Scientist: This site on a DUF5329 domain-containing protein from Sphaerotilaceae mixes lysines and arginines with a tyrosine and a methionine-bearing loop. How does a 63-residue minibinder accommodate both charged and greasy groups?

The target is MRPSLSPIFLAVAFSASLAVPMSAWADPLPPGAKAEVTALLGKLTASSCEFNRNGDWHSAAEAKSHLERKLSYLEDKNLVKTAEQFIERGASKSSMSGKPYLVRCGGAAPVESKTWLTRELAAVRAAGKGASAPSPSR

The starting binder is MYENLSEEEVREKAKFLIENSDDVEVRFVVSVLESLMDKALSKGSPLYEIYRKAFLDLAEILS

In silico complex, binder last:
């Protein structure tokens, strides 16, 4: 006896082709913005600064690790496209307490993390401007 | 850092997020986790530790 193809087999195949790909369709930071955020986090760990969140002071390494998790969280929600948005949405204040993050470096008075990171971003951009080769004509 | 919080401290932080977060998704997810933690505690279920960890991981990101 030959096995017969049944309509049930076609219905199963059709259901399988309606299965939505479960791949993460998160929009990661564009490569230029990713490079800027990476440079900011590198400046953080090179600086010997400490970060205050929710009243507790953390090392630069601990702060970098936390900010990397925050970046991944924002990327997964499609809430970040620029380094400025990362600073504003991920690195400025606690969503838990609403308190601003603070940075202190080398015994200086604390400043808001937003202020500190905005200055460092300008420095990253100034350094890249001086090093860039001219773009080809479009 | 939230690893050593008592069950009541965990519940208080979950209620704080439910009452104060501007993010509807956060309020929803934390409400579900609070309910699951409360049910697991009432049953003495080992699942409490799973729900507690899921909540504390989210709270750490949001901190």
């Amino acid at each position: 006896m030959r096995p017969s193809l049944s309509p049930i087999f076609l219905a199963v195949a059709f259901s399988a082709s309606l299965a939505v790909p479960m791949s993460a369709w998160a929009d990661p930071l564009p490569p230029g913005a990713k490079a800027e955020v990476t440079a900011l986090l590198g400046k953080l760990t090179a600086s010997s600064c400490e970060f205050n969140r929710n009243g507790d002071w953390h090392s630069a390494a601990e702060a970098k690790s936390h900010l990397e998790r925050k970046l991944s969280y924002l990327e997964d929600k499609n809430l970040v496209k620029t380094a400025e948005q990362f600073i504003e949405r991920g690195a400025s204040k606690s969503s838990m307490s609403g308190k601003p993050y603070l940075v202190r470096c080398g015994g200086a008075a604390p400043v808001e993390s937003k202020t500190w990171l905005t200055r460092e971003l300008a420095a990253v951009r100034a350094a890249g401007k001086g090093a860039s080769a001219p773009s080809p004509s479009r | 850092m939230y690893e050593n919080l008592s069950e009541e401290e965990v519940r208080e932080k979950a209620k704080f997020l439910i009452e104060n977060s501007d993010d509807v998704e956060v309020r929803f997810v934390v409400s579900v986790l609070e309910s699951l933690m409360d049910k697991a505690l009432s049953k003495g279920s080992p699942l409490y530790e799973i729900y507690r960890k899921a909540f504390l991981d989210l709270a750490e990101i949001l901190s």

Colleague: Every structure and binding effect here is computed, not measured. Initially, the binder's Lys13, Phe16, Leu17 and Ala59 surround the target's Met96, while its Ile61 and Leu62 lean on the target's Tyr73. Its Asp23, Glu25 and Glu60 form salt bridges. Each step edits the best design so far and is compared with it.

Scientist: True or false: changing leucine 17 to isoleucine, isoleucine 61 to leucine and serine 63 to alanine would boost affinity.

Colleague: False; predicted affinity stays level, so we keep the starting design. The swapped isomers still reach the target's Met96 and Tyr73, respectively. Ala63 loses serine's hydrogen bond to the target's Arg53, but its backbone retains bonds to Asn54 and Ser94 and adds Tyr101.

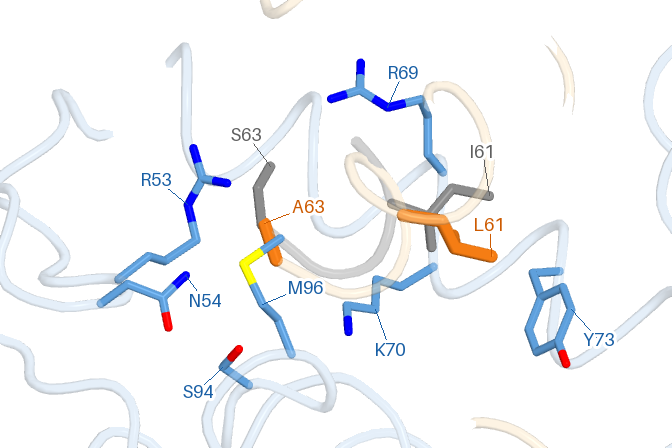
Serine 63 to alanine and isoleucine 61 to leucine near the target's Arg53 and Tyr73, with old side chains gray, new ones orange and target residues blue. In every panel, a dashed line is a polar contact in that particular model; only those that persist from model to model count as bonds in the text.

Scientist: Tell me whether tyrosine 2 to phenylalanine, alanine 59 to glutamine and serine 63 to arginine affect binding.

Colleague: They seem to: predicted binding weakens. No reliable pose emerges. Glutamine might crowd the target's Met96, and arginine might repel Arg53, serine's former partner, but neither is tested alone.

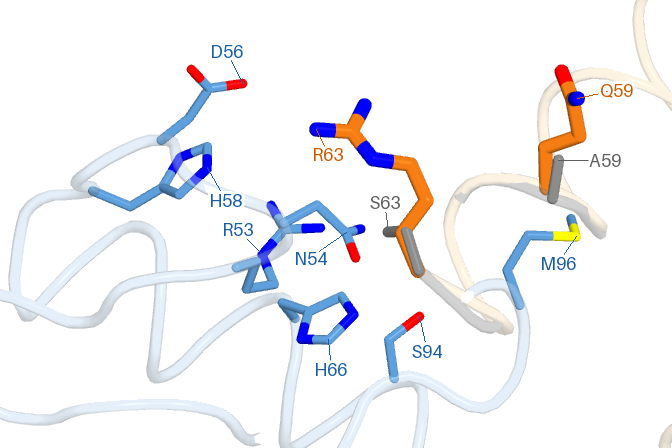
Serine 63 to arginine and alanine 59 to glutamine, with the target's Arg53, Asn54 and Met96.

Scientist: Does valine 29 to glutamate weaken the interaction?

Colleague: No, the modelled interaction tightens, and we keep the edit. Valine, in the second helix, has no lasting target contact. Glutamate hydrogen-bonds to the target's Tyr73 and forms a salt bridge with Lys77, so one carboxylate serves two partners. The pose also shifts, bringing the binder's Val26 against Tyr73 and its Asp23 to the target's Arg89.

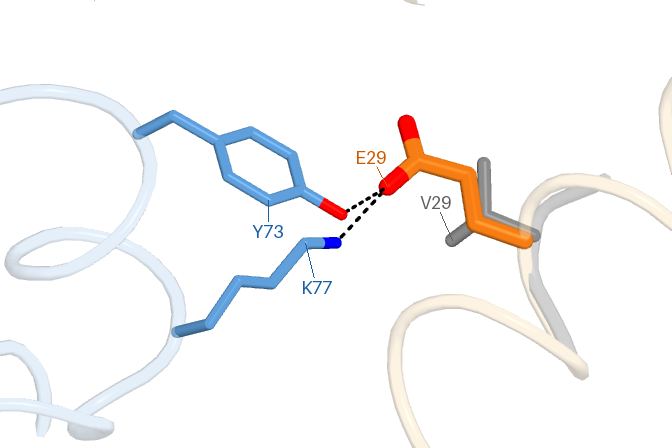
Valine 29 to glutamate, with the target's Tyr73 and Lys77.

Scientist: Do phenylalanine 16 to tryptophan and isoleucine 61 to aspartate improve binding, or are they a liability?

Colleague: They're a large predicted liability, leaving no trustworthy pose. Phe16 fits against the target's Met96 and Ser97, and Ile61 against Arg69, Lys70 and Tyr73. Despite those positive neighbors, aspartate may be a poor substitute for hydrocarbon, though the bulkier tryptophan could share the blame.

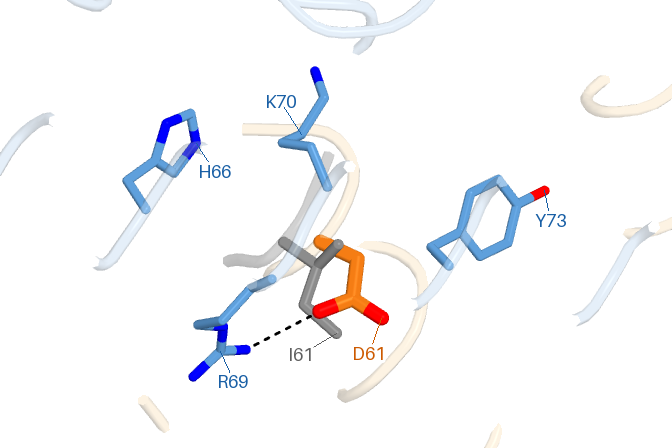
Isoleucine 61 to aspartate, with the target's His66, Arg69, Lys70 and Tyr73.

Scientist: Does the binder bind better with aspartate 22 to glutamate and aspartate 23 to leucine?

Colleague: Yes, better by prediction, and both loop edits carry forward. Asp22 only grazes the target's Lys93, whereas the longer glutamate makes a salt bridge with it, despite the like-charged Glu88 nearby. Leu23 gives up the bridge to the target's Arg89 and lightly brushes Leu74, Leu79 and Arg89. The new bridge may explain the gain, but the edits come together.

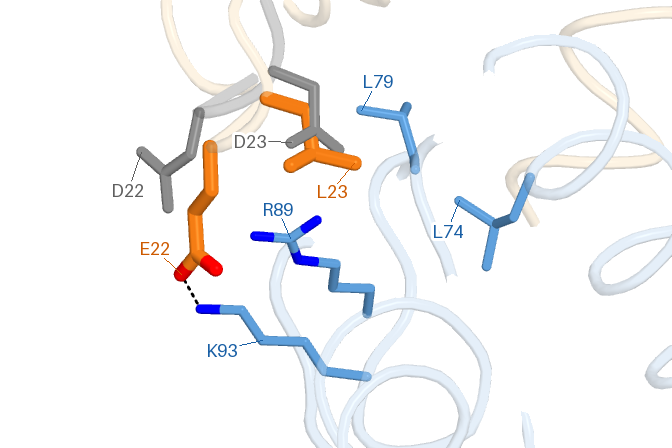
Aspartate 22 to glutamate and aspartate 23 to leucine, with the target's Leu79, Arg89 and Lys93.

Scientist: True or false: glutamate 29 to serine with alanine 59 to leucine would raise affinity.

Colleague: False; computed affinity goes down. Serine hydrogen-bonds to the target's Lys77, but the salt bridge and the bond to Tyr73 vanish. Leu59 still meets the target's Met96, while the binder's Phe16 and Leu17 lose contacts beside it. Lost charge or added bulk could be responsible.

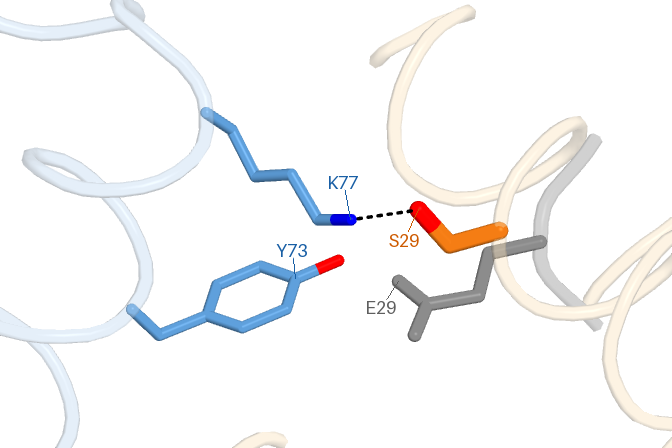
Glutamate 29 to serine, with the target's Tyr73 and Lys77.

Scientist: Tell me whether lysine 13 to glutamate, glutamate 60 to leucine and isoleucine 61 to asparagine matter.

Colleague: They seem to: predicted binding weakens sharply, with no dependable pose. The original residues supply packing against the target's Met96, a salt bridge to Arg53 and packing against Tyr73, respectively. Disturbing all three at once may be too much.

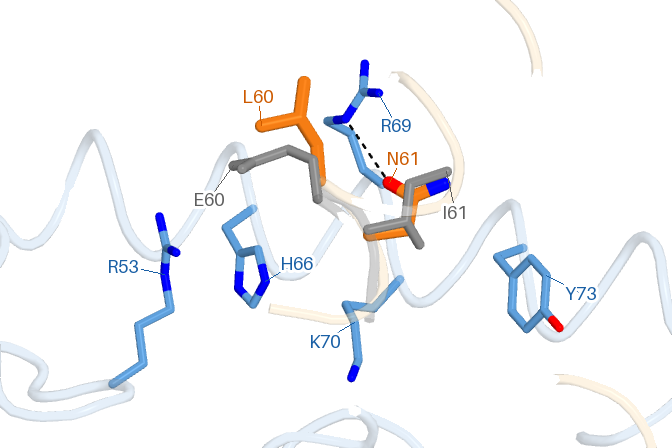
Glutamate 60 to leucine and isoleucine 61 to asparagine, with the target's Arg53, Lys70 and Tyr73.

Scientist: Do methionine 1 to glutamine and glutamate 34 to leucine weaken the interaction?

Colleague: No, it is predicted to tighten, and both stay. Neither position, at the chain's start or in the second helix, holds a target contact before or after. The binder's residues 60 to 62 even shed some contacts, so the interface doesn't explain this gain.

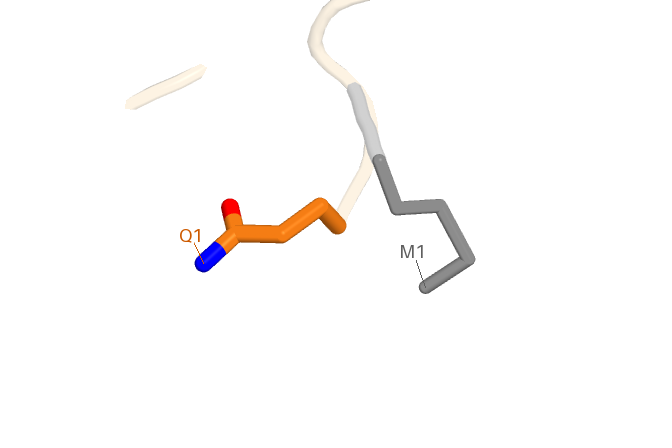
Methionine 1 to glutamine, with no target residue close enough to draw.

Scientist: Are glutamate 19 to lysine and methionine 37 to leucine an improvement or a liability?

Colleague: Neither; they're computed to be neutral and aren't kept. Both helical positions stay clear of the target, which probably explains why even a charge reversal passes unnoticed.

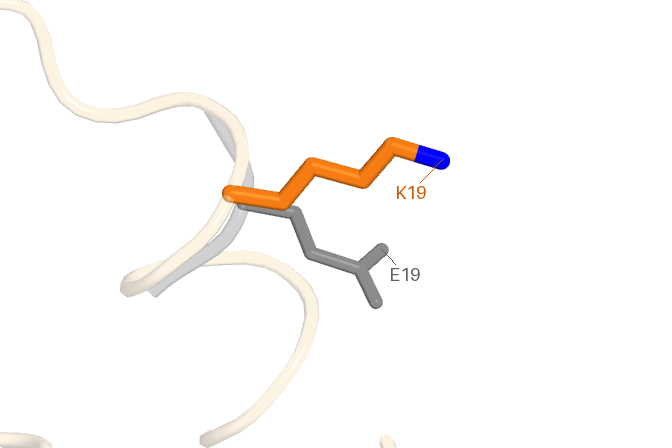
Glutamate 19 to lysine, with no target residue in range.

Scientist: Is binding better with glutamate 22 to tryptophan, glutamate 29 to valine and alanine 59 to methionine?

Colleague: No, far worse in the prediction. Trp22 lies against the target's Lys93 and Val29 against Lys77, but neither can form a salt bridge. Met59 touches the target's Met96, while the binder's Lys13 and Phe16 lose it. The extra greasy contact apparently can't repay those losses.

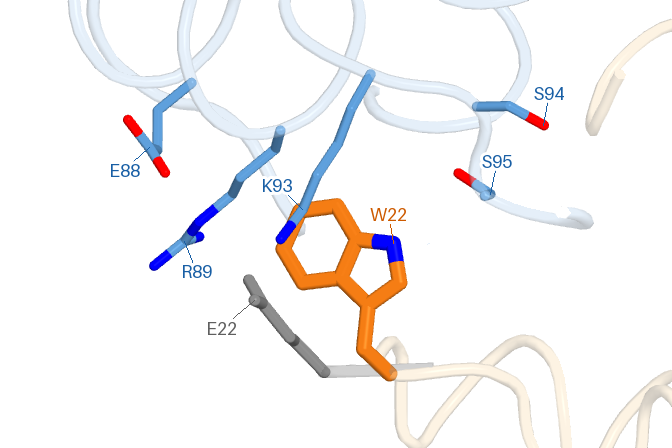
Glutamate 22 to tryptophan, with the target's Arg89, Lys93 and Ser95.

Scientist: True or false: lysine 13 to phenylalanine with glutamate 60 to glycine would boost affinity.

Colleague: False; expected affinity drops steeply. Phe13 still meets the target's Met96, but the binder's Ala59 loses it, and its Leu17 loses the target's Ser95. Glu60 by now only skims the target, and glycine does likewise, though it could loosen the third helix.

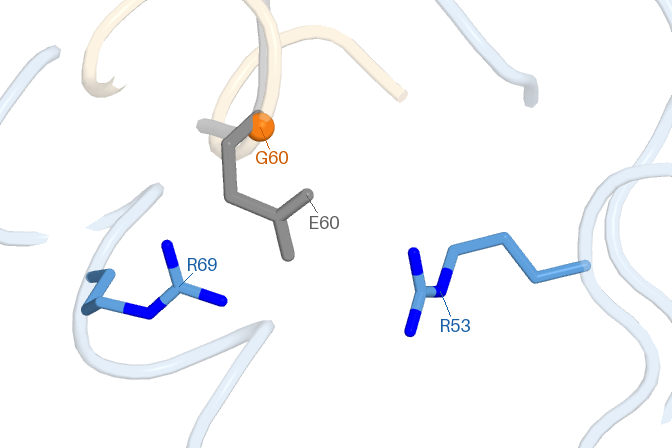
Glutamate 60 to glycine, with the target's Arg53 and Arg69.

Scientist: Tell me whether glutamate 7 to alanine affects binding.

Colleague: It doesn't appear to in the prediction, so Glu7 stays. Neither side chain engages the target from this spot in the first helix, suggesting the charge is dispensable.

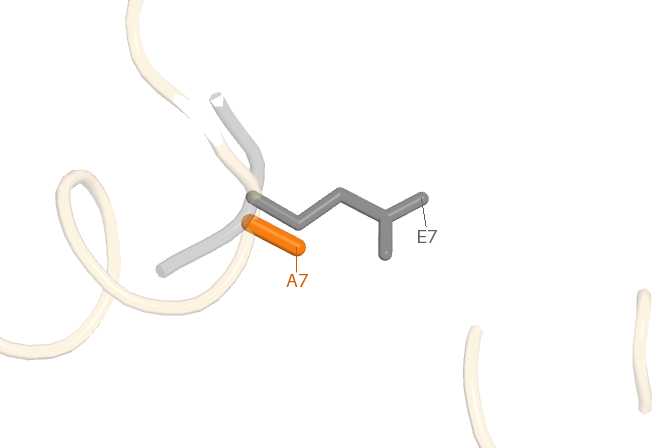
Glutamate 7 to alanine, with no target residue near enough to show.

Scientist: Does lysine 13 to tyrosine weaken the interaction?

Colleague: Yes, it greatly weakens the modelled interaction. Tyrosine keeps contact with the target's Met96, and the binder's Leu62 gains contacts, but its Leu17 again loses the target's Ser95, as in the step with Phe13. Lysine's slim, flexible chain may fit here in a way rigid rings cannot.

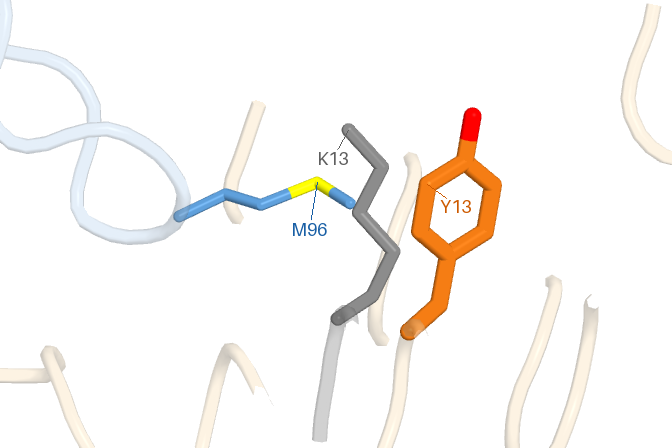
Lysine 13 to tyrosine, with the target's Met96.

Scientist: Does leucine 17 to tyrosine improve binding, or is it a liability?

Colleague: It's a major predicted liability. Leucine touches the target's Ser95 and Met96. Tyrosine retains only Met96, which the binder's Tyr2, Lys13 and Phe16 all lose, despite gains at its far end. Since isoleucine is tolerated in an earlier step, the larger ring probably crowds this cluster.

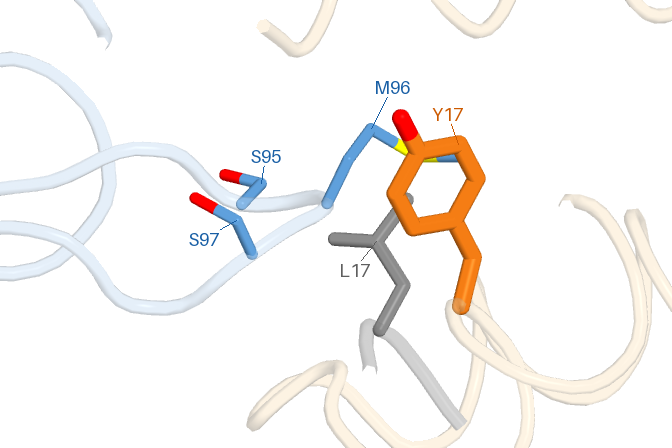
Leucine 17 to tyrosine, with the target's Ser95, Met96 and Ser97.

Scientist: Does the binder do better with phenylalanine 16 to tryptophan and glutamate 22 to methionine?

Colleague: No, it is predicted to bind worse. Trp16 preserves contact with the target's Met96 and Ser97, while Met22 loses the salt bridge to Lys93. That loss is a plausible cause, though tryptophan appears in both this setback and an earlier one.

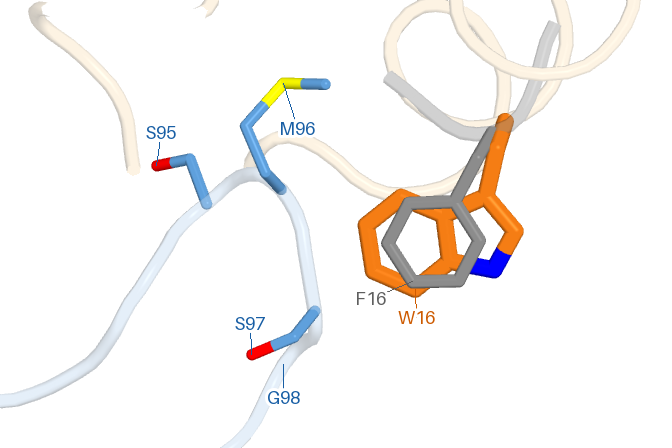
Phenylalanine 16 to tryptophan, with the target's Met96 and Ser97.

Scientist: True or false: leucine 58 to asparagine with glutamate 60 to glutamine would raise affinity.

Colleague: False; predicted affinity falls. Leu58 rests against the target's Tyr73, which polar asparagine hardly reaches, and the binder's Glu29 loses its hydrogen bond to that tyrosine. Gln60 also removes a negative charge near the target's Arg53 and Arg69. Either edit could contribute.

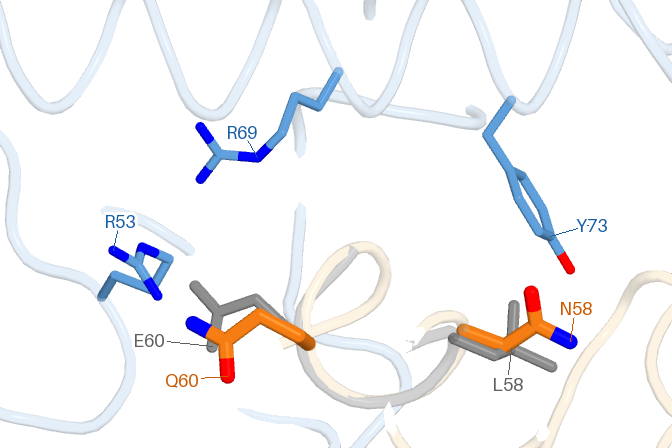
Leucine 58 to asparagine and glutamate 60 to glutamine, with the target's Arg53, Arg69 and Tyr73.

Scientist: Tell me whether asparagine 4 to glycine, phenylalanine 28 to glutamate and valine 30 to alanine affect binding.

Colleague: They seem to: computed binding improves, and all three are kept. None of these positions, in the opening loop and second helix, steadily contacts the target in either form. The binder's Leu62 gains packing against the target's Met96, so the effect may be indirect.

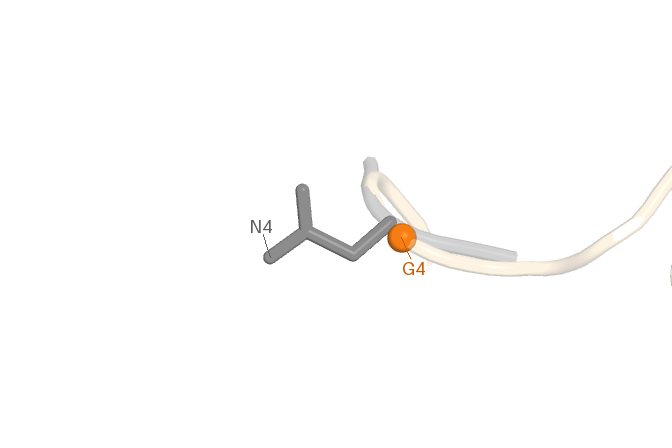
Asparagine 4 to glycine, with no target residue within drawing distance.

Scientist: Do lysine 39 to glutamate and leucine 47 to alanine weaken the interaction?

Colleague: No, the predicted interaction is essentially unaffected, and we leave them out. These positions in the second and third helices lack stable target contacts before and after.

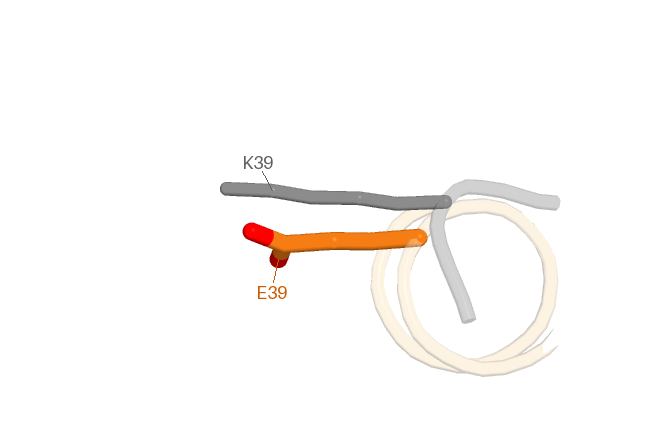
Lysine 39 to glutamate, with no target residue close enough to appear.

Scientist: Which design comes out best overall?

Colleague: The one carrying Gln1, Gly4, Glu22, Leu23, Glu28, Glu29, Ala30 and Leu34. It is predicted to bind far better than the start, with a confidently modelled interface.

Its sequence is QYEGLSEEEVREKAKFLIENSELVEVREEASVLLSLMDKALSKGSPLYEIYRKAFLDLAEILS

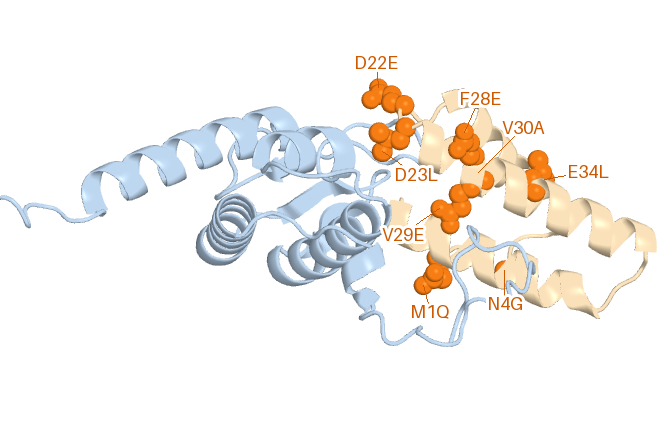
The final complex, with the target pale blue, the binder pale orange and side chains that differ from the start as orange spheres.

Scientist: So what does this target want from a binder?

Colleague: The predictions favor a snug cradle for the target's Met96, built from the binder's Tyr2, Lys13, Phe16, Leu17, Ala59 and Leu62. They favor aliphatic side chains at binder positions 26, 58, 61 and 62 around the target's Tyr73. Glutamate at binder position 29 serves the target's Tyr73 and Lys77, and another at 22 reaches Lys93. The binder's terminal Ser63 adds hydrogen bonds, though alanine is tolerated.

The clearest thing to avoid is tyrosine at binder position 13 or 17. On evidence from combined edits only, the predictions also disfavor enlarging Ala59, putting polar residues at 58 or 61, and removing the acids at 22, 29 or 60.